A minibinder for a bacterial pyridoxamine 5'-phosphate oxidase N-terminal domain-containing protein

We begin with a helical binder of 89 residues, seated against its target, a bacterial pyridoxamine 5'-phosphate oxidase N-terminal domain-containing protein. Every structure and binding outcome here is computed rather than measured.

The target sequence: MDENIGQKIRALVREQFTCVLATASENRPHCSLMAYATNSSCDEIYLMTLTESRKYKNMCENPAVSLLIDTRRDRLKSDYAGTMALTVSGRFDKIIDDAEKERIRKELSRKHPGLKDFFLNPKLEPVKIIIESYLLLEGPVRAHYKTISEL

The starting design: GDEDEEEEERRIASAAFFILQNYDEPELVKSYLKELGFDKLSEKELESLLDLAIEYFEEASGGDEEEEEEFTRNLKKIKDLIFEERYKN

Structure prediction before any mutation:
């Protein structure tokens, strides 16, 4: 039985490097490509942005976000069935604690060592997304929904 | 030394990645690059930075030609904004 879906989800989140972040304000969606990191329990997503960006303004007005993480970077060959896509539903949670901001910057720079200057730039703001659920699609037809409590 | 070259490579990579994340907001990108001193690059140096951003886009997106064309169009807007500001000064 290949049913440890939680294990597949955690592996995918840990192994991929970029995501598409979807934000919205006043019914106007916005998508952007983002480098990300996660914590050990895979229940938070960390990003870095400017507070003047549209994505940050959207999240301040409407904290509901979605993220897409998929395996297209891996260049799956033979057939469509080998592709995995993970939809993440979550909520922007503004970080108040400076020590937490610094920990998140370090997590991002550790996962992306070539981008250390970006993630450690104090003029950029760390962003924390609290994950609420995952939807894993394996190939064209197999879908698995997990809330964070089930992970 | 070698450490200075590696540090500059990291600065360039970080700028290219910022462009990757924000290319649909060209004025924001121009302001950020100016703050980092990248607004003074020669046209050739700026094109090299933008080429690196294209490389990152291709790695992240899987290389879809139509998506890359739109990305590239936005990079041209950023380049034009940087040169327009240069001529004003």
């Amino acid at each position: 039985m290949d049913e440890n879906i939680g294990q597949k989800i955690r592996a995918l989140v840990r192994e991929q490097f970029t995501c598409v972040l979807a934000t919205a304000s006043e019914n106007r969606p916005h998508c952007s490509l983002m480098a990300y990191a996660t914590n050990s329990s895979c229940d938070e997503i960390y990003l870095m942005t400017l507070t003047e960006s549209r994505k940050y303004k959207n999240m301040c007005e409407n904290p509901a976000v979605s993220l897409l993480i998929d395996t297209r970077r891996d260049r799956l060959k033979s057939d469509y069935a080998g592709t995995m896509a993970l939809t993440v539903s979550g909520r922007f949670d503004k970080i108040i604690d400076d020590a937490e901001k610094e920990r998140i910057r370090k997590e991002l720079s550790r996962k992306h060592p070539g981008l250390k200057d970006f993630f450690l730039n104090p003029k950029l703001e760390p962003v924390k997304i609290i994950i609420e659920s995952y939807l894993l699609l394996e190939g064209p037809v197999r879908a698995h929904y997990k809330t964070i409590s089930e992970l | 030394g070698d450490e200075d070259e590696e540090e500059e490579e990291r600065r360039i990579a970080s700028a290219a990645f910022f462009i990757l994340q924000n290319y649909d907001e060209p004025e924001l990108v121009k302001s950020y690059l100016k703050e980092l001193g990248f607004d003074k690059l020669s046209e050739k140096e700026l094109e090299s930075l933008l080429d690196l951003a294209i490389e990152y886009f291709e790695e992240a997106s899987g290389g879809d030609e139509e998506e890359e064309e739109e990305f590239t169009r936005n990079l041209k807007k950023i380049k034009d904004l940087i040169f327009e500001e240069r001529y004003k000064n």

The binder's first helix supplies much of the interface. Its Phe17 rests on the target's Thr18, Ala35 and Leu115, its Phe18 on Leu50 and Phe118, and its Leu20 on Leu33, while its Gln21 hydrogen bonds to the backbone of Ala35 and Met48. In the following loop, Asp24 meets the target's His30, and Glu25 lies along Ser53 and Arg54. The second helix brings Tyr32 to the target's Asn121 and Glu35 to Lys123, and the third sets Ala60 against Thr18 and Leu33.

Each variant is made from, and compared with, the best design so far, which we call the template.

True or false: changing Arg11 to Asn and Ala13 to Met strengthens binding? False; predicted binding gets much weaker. In the first helix, Arg11 uses its backbone to hydrogen bond with the target's Asp117, which Asn11 only grazes. Met13 settles against the target's Gly114, but the binder's Gln21 loses its bond to Met48, and Tyr32 its bond to Asn121. Either change could be responsible, and neither is kept.

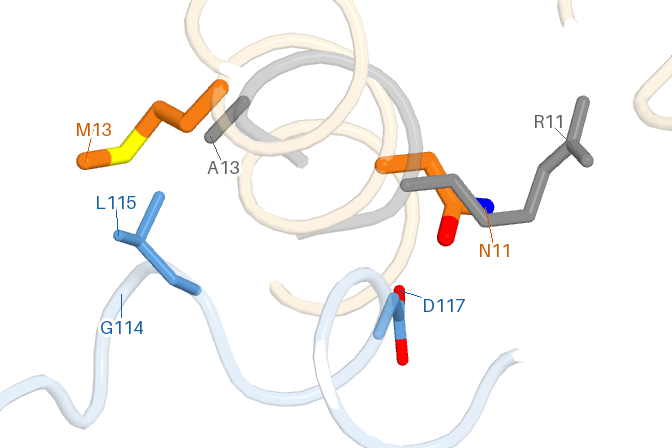
Ala13 to Met and Arg11 to Asn, with old side chains in gray, new ones in orange, and the target's Gly114, Leu115 and Asp117 in blue. The close-ups each come from a single predicted structure, whose polar contacts are dashed; some don't hold up in repeat predictions, and the text doesn't count them.

Is it correct to say that the Tyr32 to Ala variant outperforms the template? Incorrect; it is predicted to underperform. Ala32 still hydrogen bonds to the target's Asn121, using its backbone, but contacts along the binder's first helix rearrange, and Gln21 lets go of the target's Met48. The ring on the second helix may therefore help seat the first.

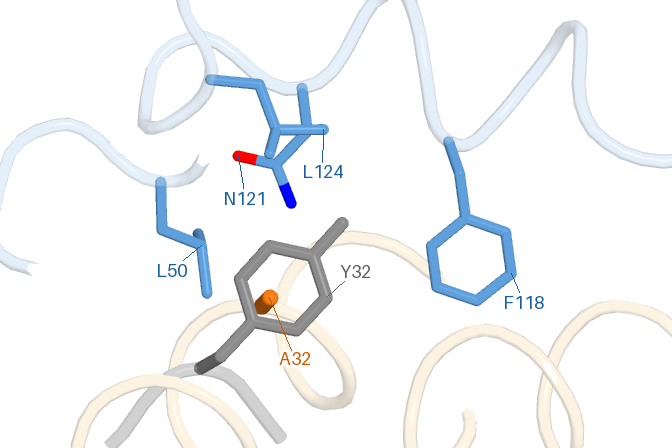
Tyr32 to Ala, near the target's Leu50, Phe118, Asn121 and Leu124.

Does the binder bind better with Glu25 to Ile and Gly62 to Pro? No, far worse in the prediction, which finds no reliable placement for it. Both positions are in loops. Glu25 hydrogen bonds to the backbone of the target's Arg54, something an isoleucine side chain cannot do. Gly62 has no lasting target contact, though proline could strain its loop, so we cannot assign the blame.

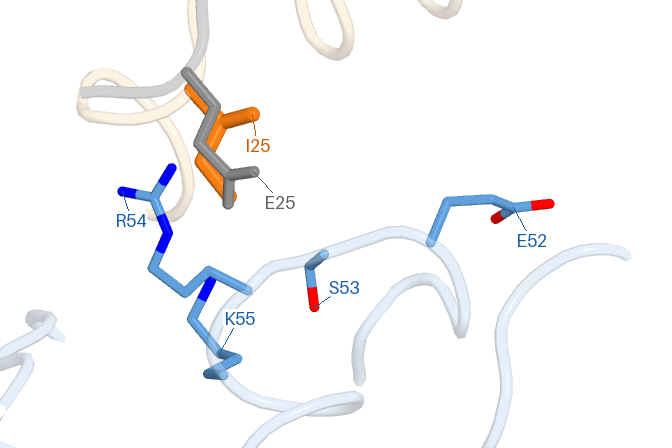
Glu25 to Ile, laid onto the template's pose beside the target's Glu52, Ser53, Arg54 and Lys55.

Might a variant with Glu35 to Ser and Thr72 to Val bind more poorly? Yes, much poorer binding is expected. Glu35 forms a salt bridge with the target's Lys123, which the short, neutral serine hardly reaches. Position 72, in the fourth helix, has no regular contact before or after. The lost charge pair is the likelier cause, although this variant does not isolate it.

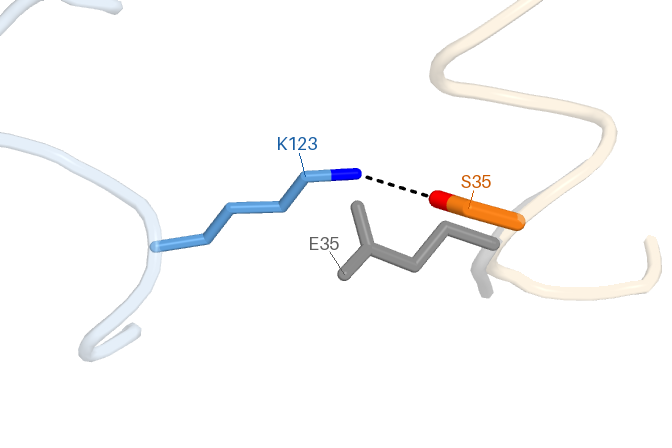
Glu35 to Ser, with the target's Lys123.

How would you rate Asp24 to Glu with Tyr32 to Ile for affinity: positive, negative or null? Strongly negative, the prediction says. The template's Asp24 hydrogen bonds to the target's His30, and its Tyr32 to Asn121, whereas the variant cannot be placed with any certainty. A longer acid might overshoot the histidine, and isoleucine lacks tyrosine's ring and hydroxyl, but both explanations are guesses.

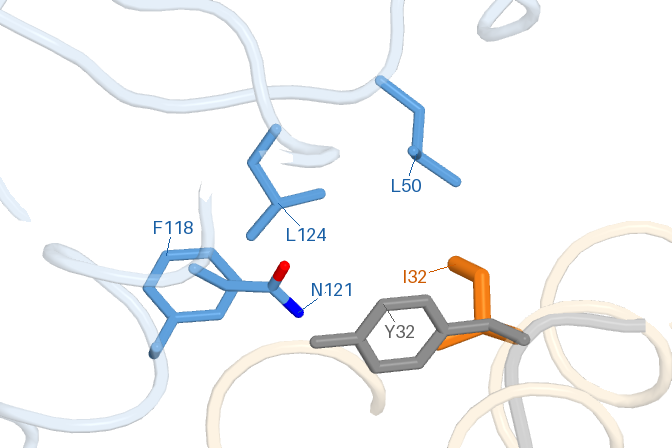
Tyr32 to Ile, laid onto the template's pose near the target's Leu50, Phe118, Asn121 and Leu124.

Say we put Ser14 to Gly and Phe57 to Tyr into the binder. Gain, loss or no real change? A predicted gain. Ser14 leans on the target's Asp117 and Phe118 and bonds to the latter's backbone, while glycine merely brushes Leu115 and Phe118. In the third helix, Tyr57 reaches the target's Leu33, where phenylalanine has no steady contact, and the binder's Tyr32 also picks up Leu50. Extra room at 14, new packing at 57, or both may help. Both changes enter the template.

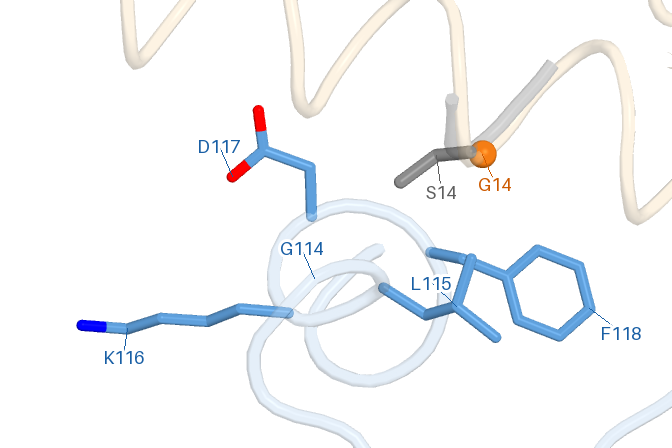
Ser14 to Gly, beside the target's stretch from Gly114 to Phe118.

True or false: Asn74 to Phe strengthens binding? False; computed binding is far weaker, with no dependable arrangement of the complex. Asn74 sits in the fourth helix and has no stable contact with the target, so the contacts do not explain this loss.

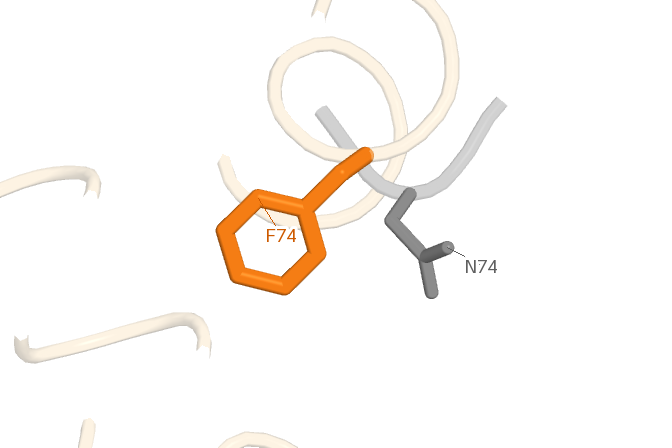
Asn74 to Phe, laid onto the template's pose, with no target residue close enough to draw.

Is it correct to say that Gly14 to Met improves on the template? Incorrect; it is predicted to fall far short. Gly14 lies just within touch of the target's Leu115 and Phe118, and with methionine the binder's position becomes uncertain. Serine and glycine are both accommodated here, which suggests that the first helix passes too close to the target for a long side chain.

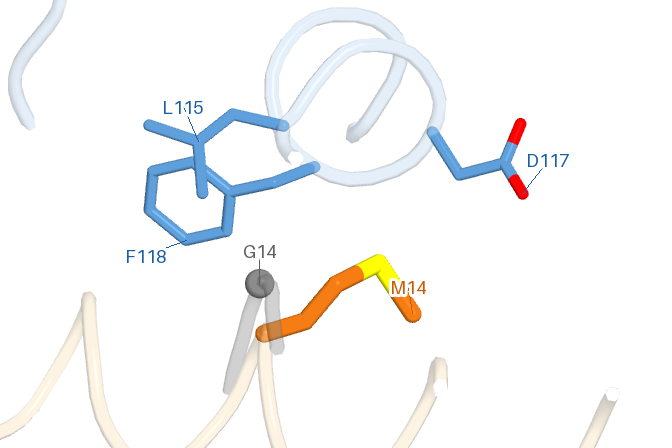
Gly14 to Met, with the target's Leu115, Asp117 and Phe118.

Does the binder bind better with Glu35 to Gln? No, it is modelled as much worse. In this template Glu35 only skims the target's Lys123, as does glutamine, and the visible loss is the bond from the binder's Gln21 to Met48. Since glutamine keeps the size and removes the charge, we can infer that attraction to the lysine matters even without close contact.

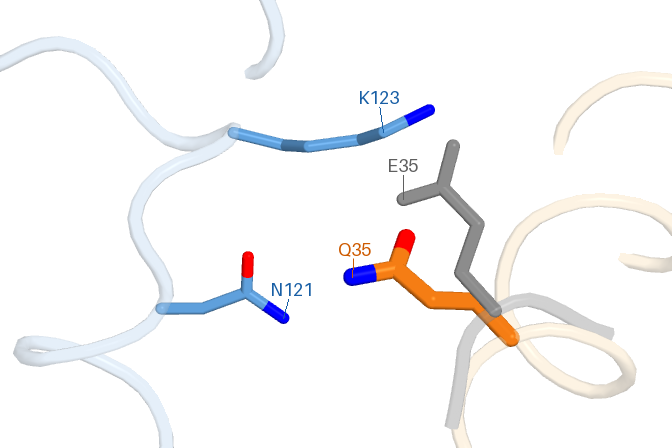
Glu35 to Gln, near the target's Asn121 and Lys123.

Might the Glu25 to Ser variant bind more poorly? Yes, far poorer binding is expected, and no convincing binding position emerges. Glu25 lies against the target's Ser53 and Arg54 and bonds to the arginine's backbone. Serine can hydrogen bond too, but it probably lacks the reach, and it offers the arginine no opposite charge.

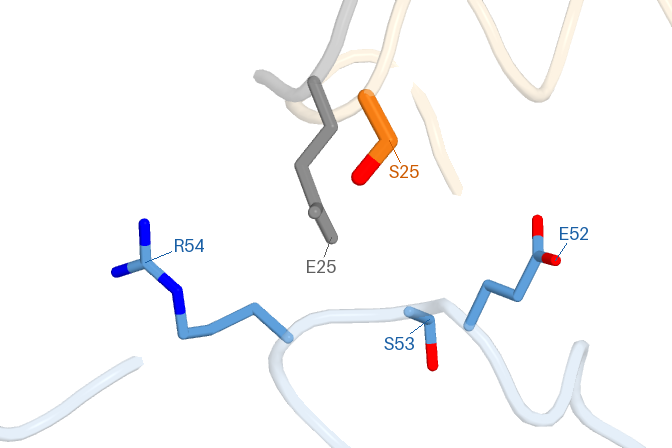
Glu25 to Ser, beside the target's Glu52, Ser53 and Arg54.

Is Leu20 to Trp positive, negative or null for affinity? Negative in the prediction, and by a lot. Leu20 rests on Leu33 in a target strand, and tryptophan spreads onto Thr18 and Met34 as well. Meanwhile the binder's Ala60 loses Leu33, and Gln21 loses its bond to Met48. The large ring seems to win its contacts at its neighbors' expense.

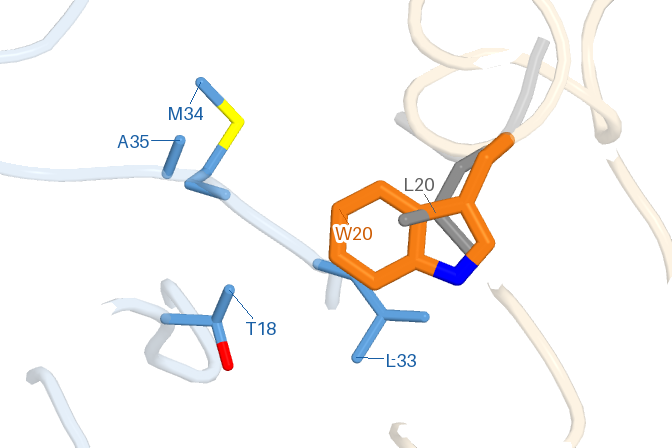
Leu20 to Trp, with the target's Thr18, Leu33, Met34 and Ala35.

Say we change Ala60 to Phe. Gain, loss or no real change? No real change in predicted binding. From the third helix, alanine touches the target's Leu33, and phenylalanine adds Thr18 and Arg73. The binder's Tyr32 gains Leu124, but Tyr57 comes off Leu33, so gains and losses may cancel. The template keeps alanine.

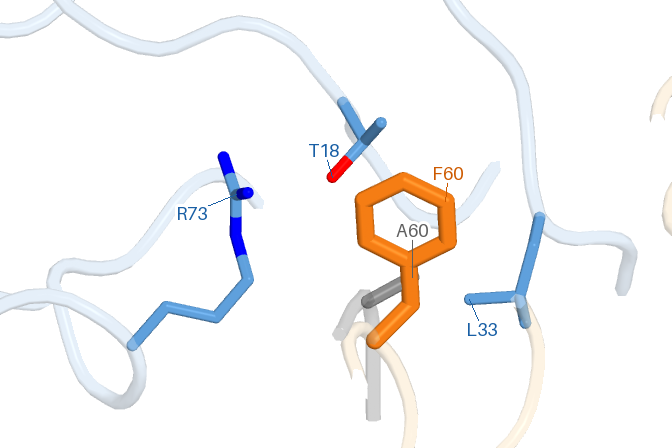
Ala60 to Phe, with the target's Thr18, Leu33 and Arg73.

True or false: Phe17 to Met strengthens binding? True, predicted binding improves. Methionine keeps the ring's contacts with the target's Ala35 and Leu115 and adds Phe118. The binder's Phe18 and Tyr32 both gain Leu124, with Tyr32 leaving Leu50. A flexible, unbranched chain plausibly follows this hydrophobic surface better than a rigid ring does. Met17 joins the template.

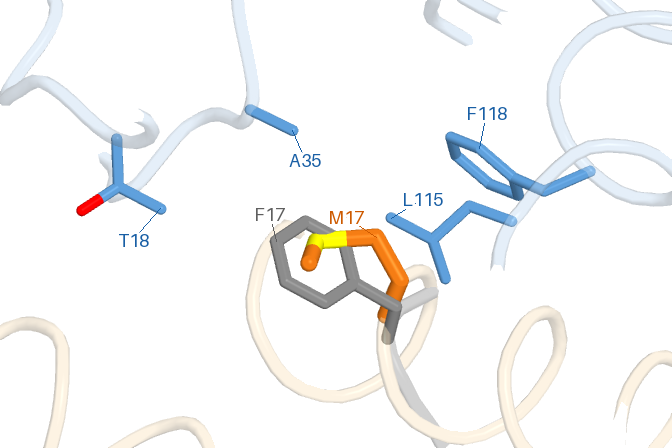
Phe17 to Met, among the target's Thr18, Ala35, Leu115 and Phe118.

Is it correct to say that the Glu25 to Lys variant outperforms the template? Incorrect; its computed binding is far worse. Glutamate holds the binder's loop against the target's Ser53 and Arg54, whereas with lysine the complex has no well-defined geometry. Lysine has length enough, but its positive charge probably sits badly beside the arginine.

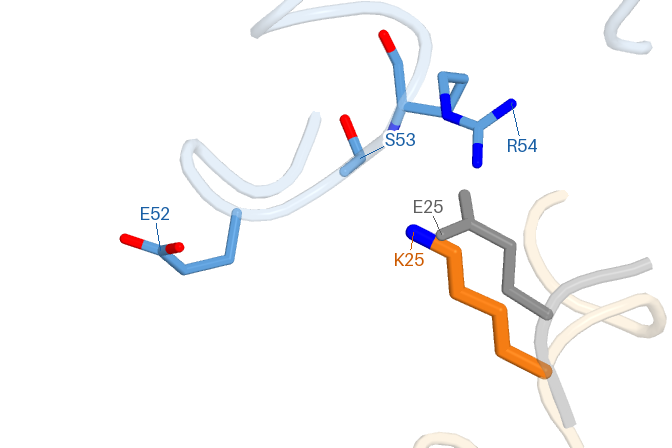
Glu25 to Lys, beside the target's Glu52, Ser53 and Arg54.

Does the binder bind better with Asp80 to Lys? No, it is predicted to bind about the same. Neither residue engages the target from this spot on the fourth helix, which may be why even a reversed charge goes unnoticed. Asp80 stays.

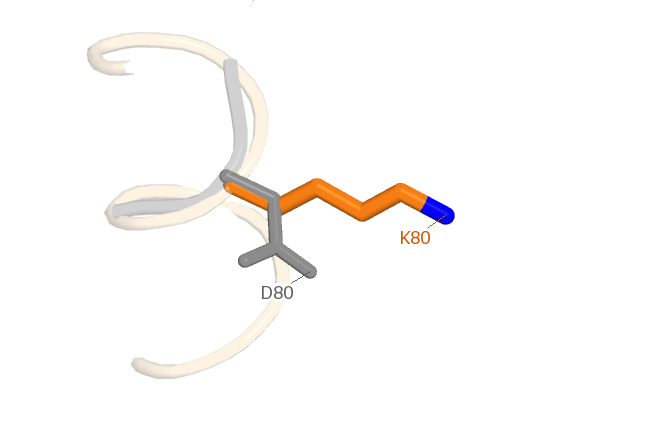
Asp80 to Lys, with no target residue near enough to be shown.

Might Leu20 to Ile together with Glu59 to Arg weaken binding? Yes, poorer binding is expected. Isoleucine meets the target's Leu33 as leucine does. In the third helix, Glu59 has no regular partner, while Arg59 just reaches the target's Arg73. Altered branching at 20 or two neighboring positive charges could explain the loss, and we cannot separate them.

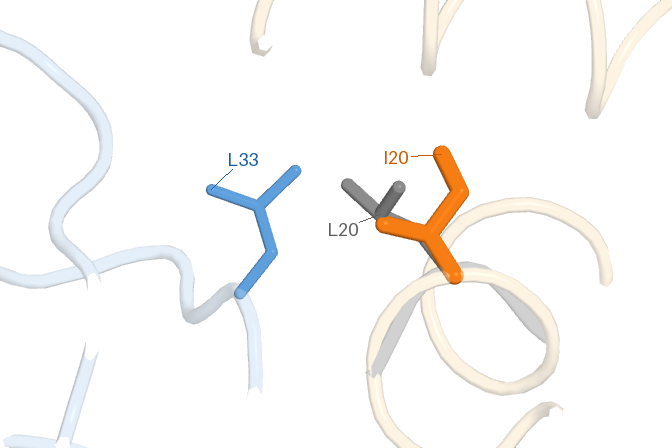
Leu20 to Ile, with the target's Leu33.

How would you rate Glu35 to Asp for affinity: positive, negative or null? Null, according to the prediction. Glu35 forms a salt bridge with the target's Lys123 in this template, and the shorter aspartate does too. Set beside serine and glutamine, this suggests that charge matters more than length here. The template keeps glutamate.

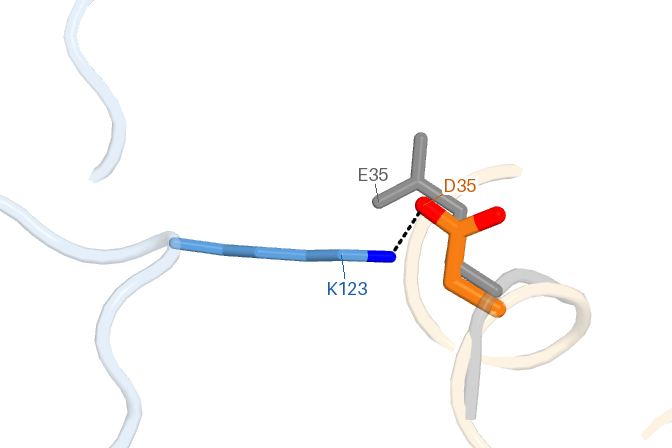
Glu35 to Asp, with the target's Lys123.

Say we introduce Met17 to Ile and Ser31 to Glu. Gain, loss or no real change? A large predicted loss. Isoleucine keeps the target's Leu115 but gives up Ala35 and Phe118. The binder's Gln21 loses Met48 and Phe118, and Phe18 loses Leu124, despite new contacts elsewhere, including a salt bridge from Asp24 to the target's Arg54. Position 31, in the second helix, has no steady contact either way. Suspicion falls on the shorter, branched isoleucine, though it is not tested alone.

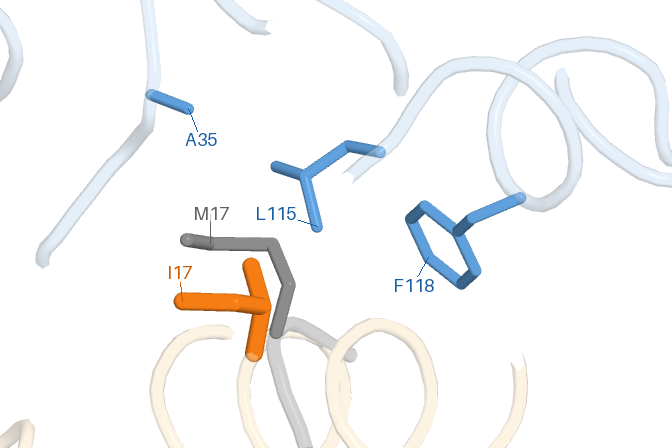
Met17 to Ile, with the target's Ala35, Leu115 and Phe118.

True or false: Ser61 to Asp strengthens binding? False; predicted binding is essentially unchanged. In the third helix, Ser61 scarcely meets the target's Arg72. Aspartate forms a salt bridge with it, and the backbone of the binder's Glu59 gains a bond to Arg73. Perhaps the cost of taking these groups out of water offsets their attraction. Ser61 stays.

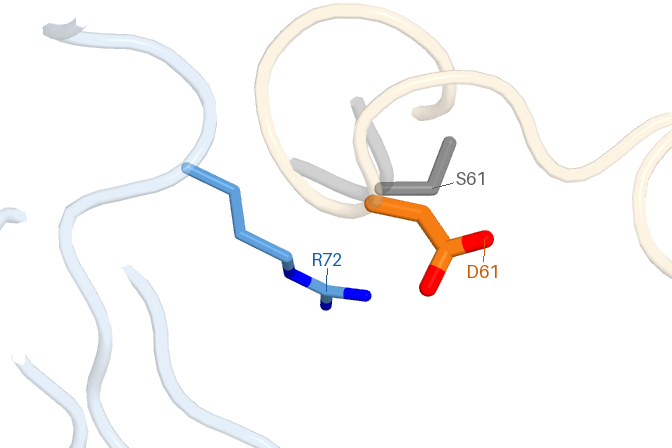
Ser61 to Asp, with the target's Arg72.

The best design overall carries Ser14 to Gly, Phe17 to Met and Phe57 to Tyr. It is predicted to bind far better than the starting design, and its interface is modelled with confidence.

Its sequence: GDEDEEEEERRIAGAAMFILQNYDEPELVKSYLKELGFDKLSEKELESLLDLAIEYYEEASGGDEEEEEEFTRNLKKIKDLIFEERYKN

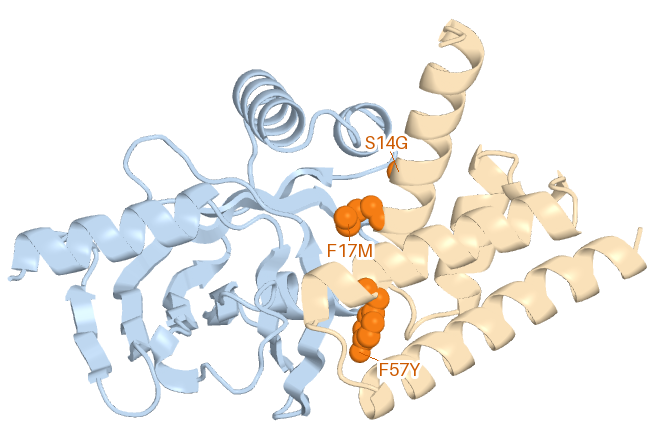
The whole final complex, with the target pale blue, the binder pale orange, and the changes at positions 14, 17 and 57 as orange spheres.

So what does this target want from a binder? The predictions favor a first helix with well-fitted hydrophobic side chains: flexible Met17 against the target's Ala35, Leu115 and Phe118, Phe18 against Leu50, Phe118 and Leu124, and Leu20 on Leu33. They also favor Gly14 and Tyr57 as a pair, with the tyrosine on that same Leu33. The binder's Gln21 bonds to the target's backbone at Ala35 and Met48. It is never changed itself, but every variant seen to lose its Met48 bond fares worse.

Around this center, the predictions favor glutamate at 25 beside the target's Ser53 and Arg54, tyrosine at 32 by Asn121 and Leu124, and either acid at 35 facing Lys123. They argue against bulk at 14 and 20, a neutral residue at 35, serine or lysine at 25, and phenylalanine at 74. Extra contacts from positions 60 and 61 to the target's Arg72 and Arg73 bring no computed benefit, so the predictions put a well-seated first helix, with acids at 25 and 35, ahead of a larger interface.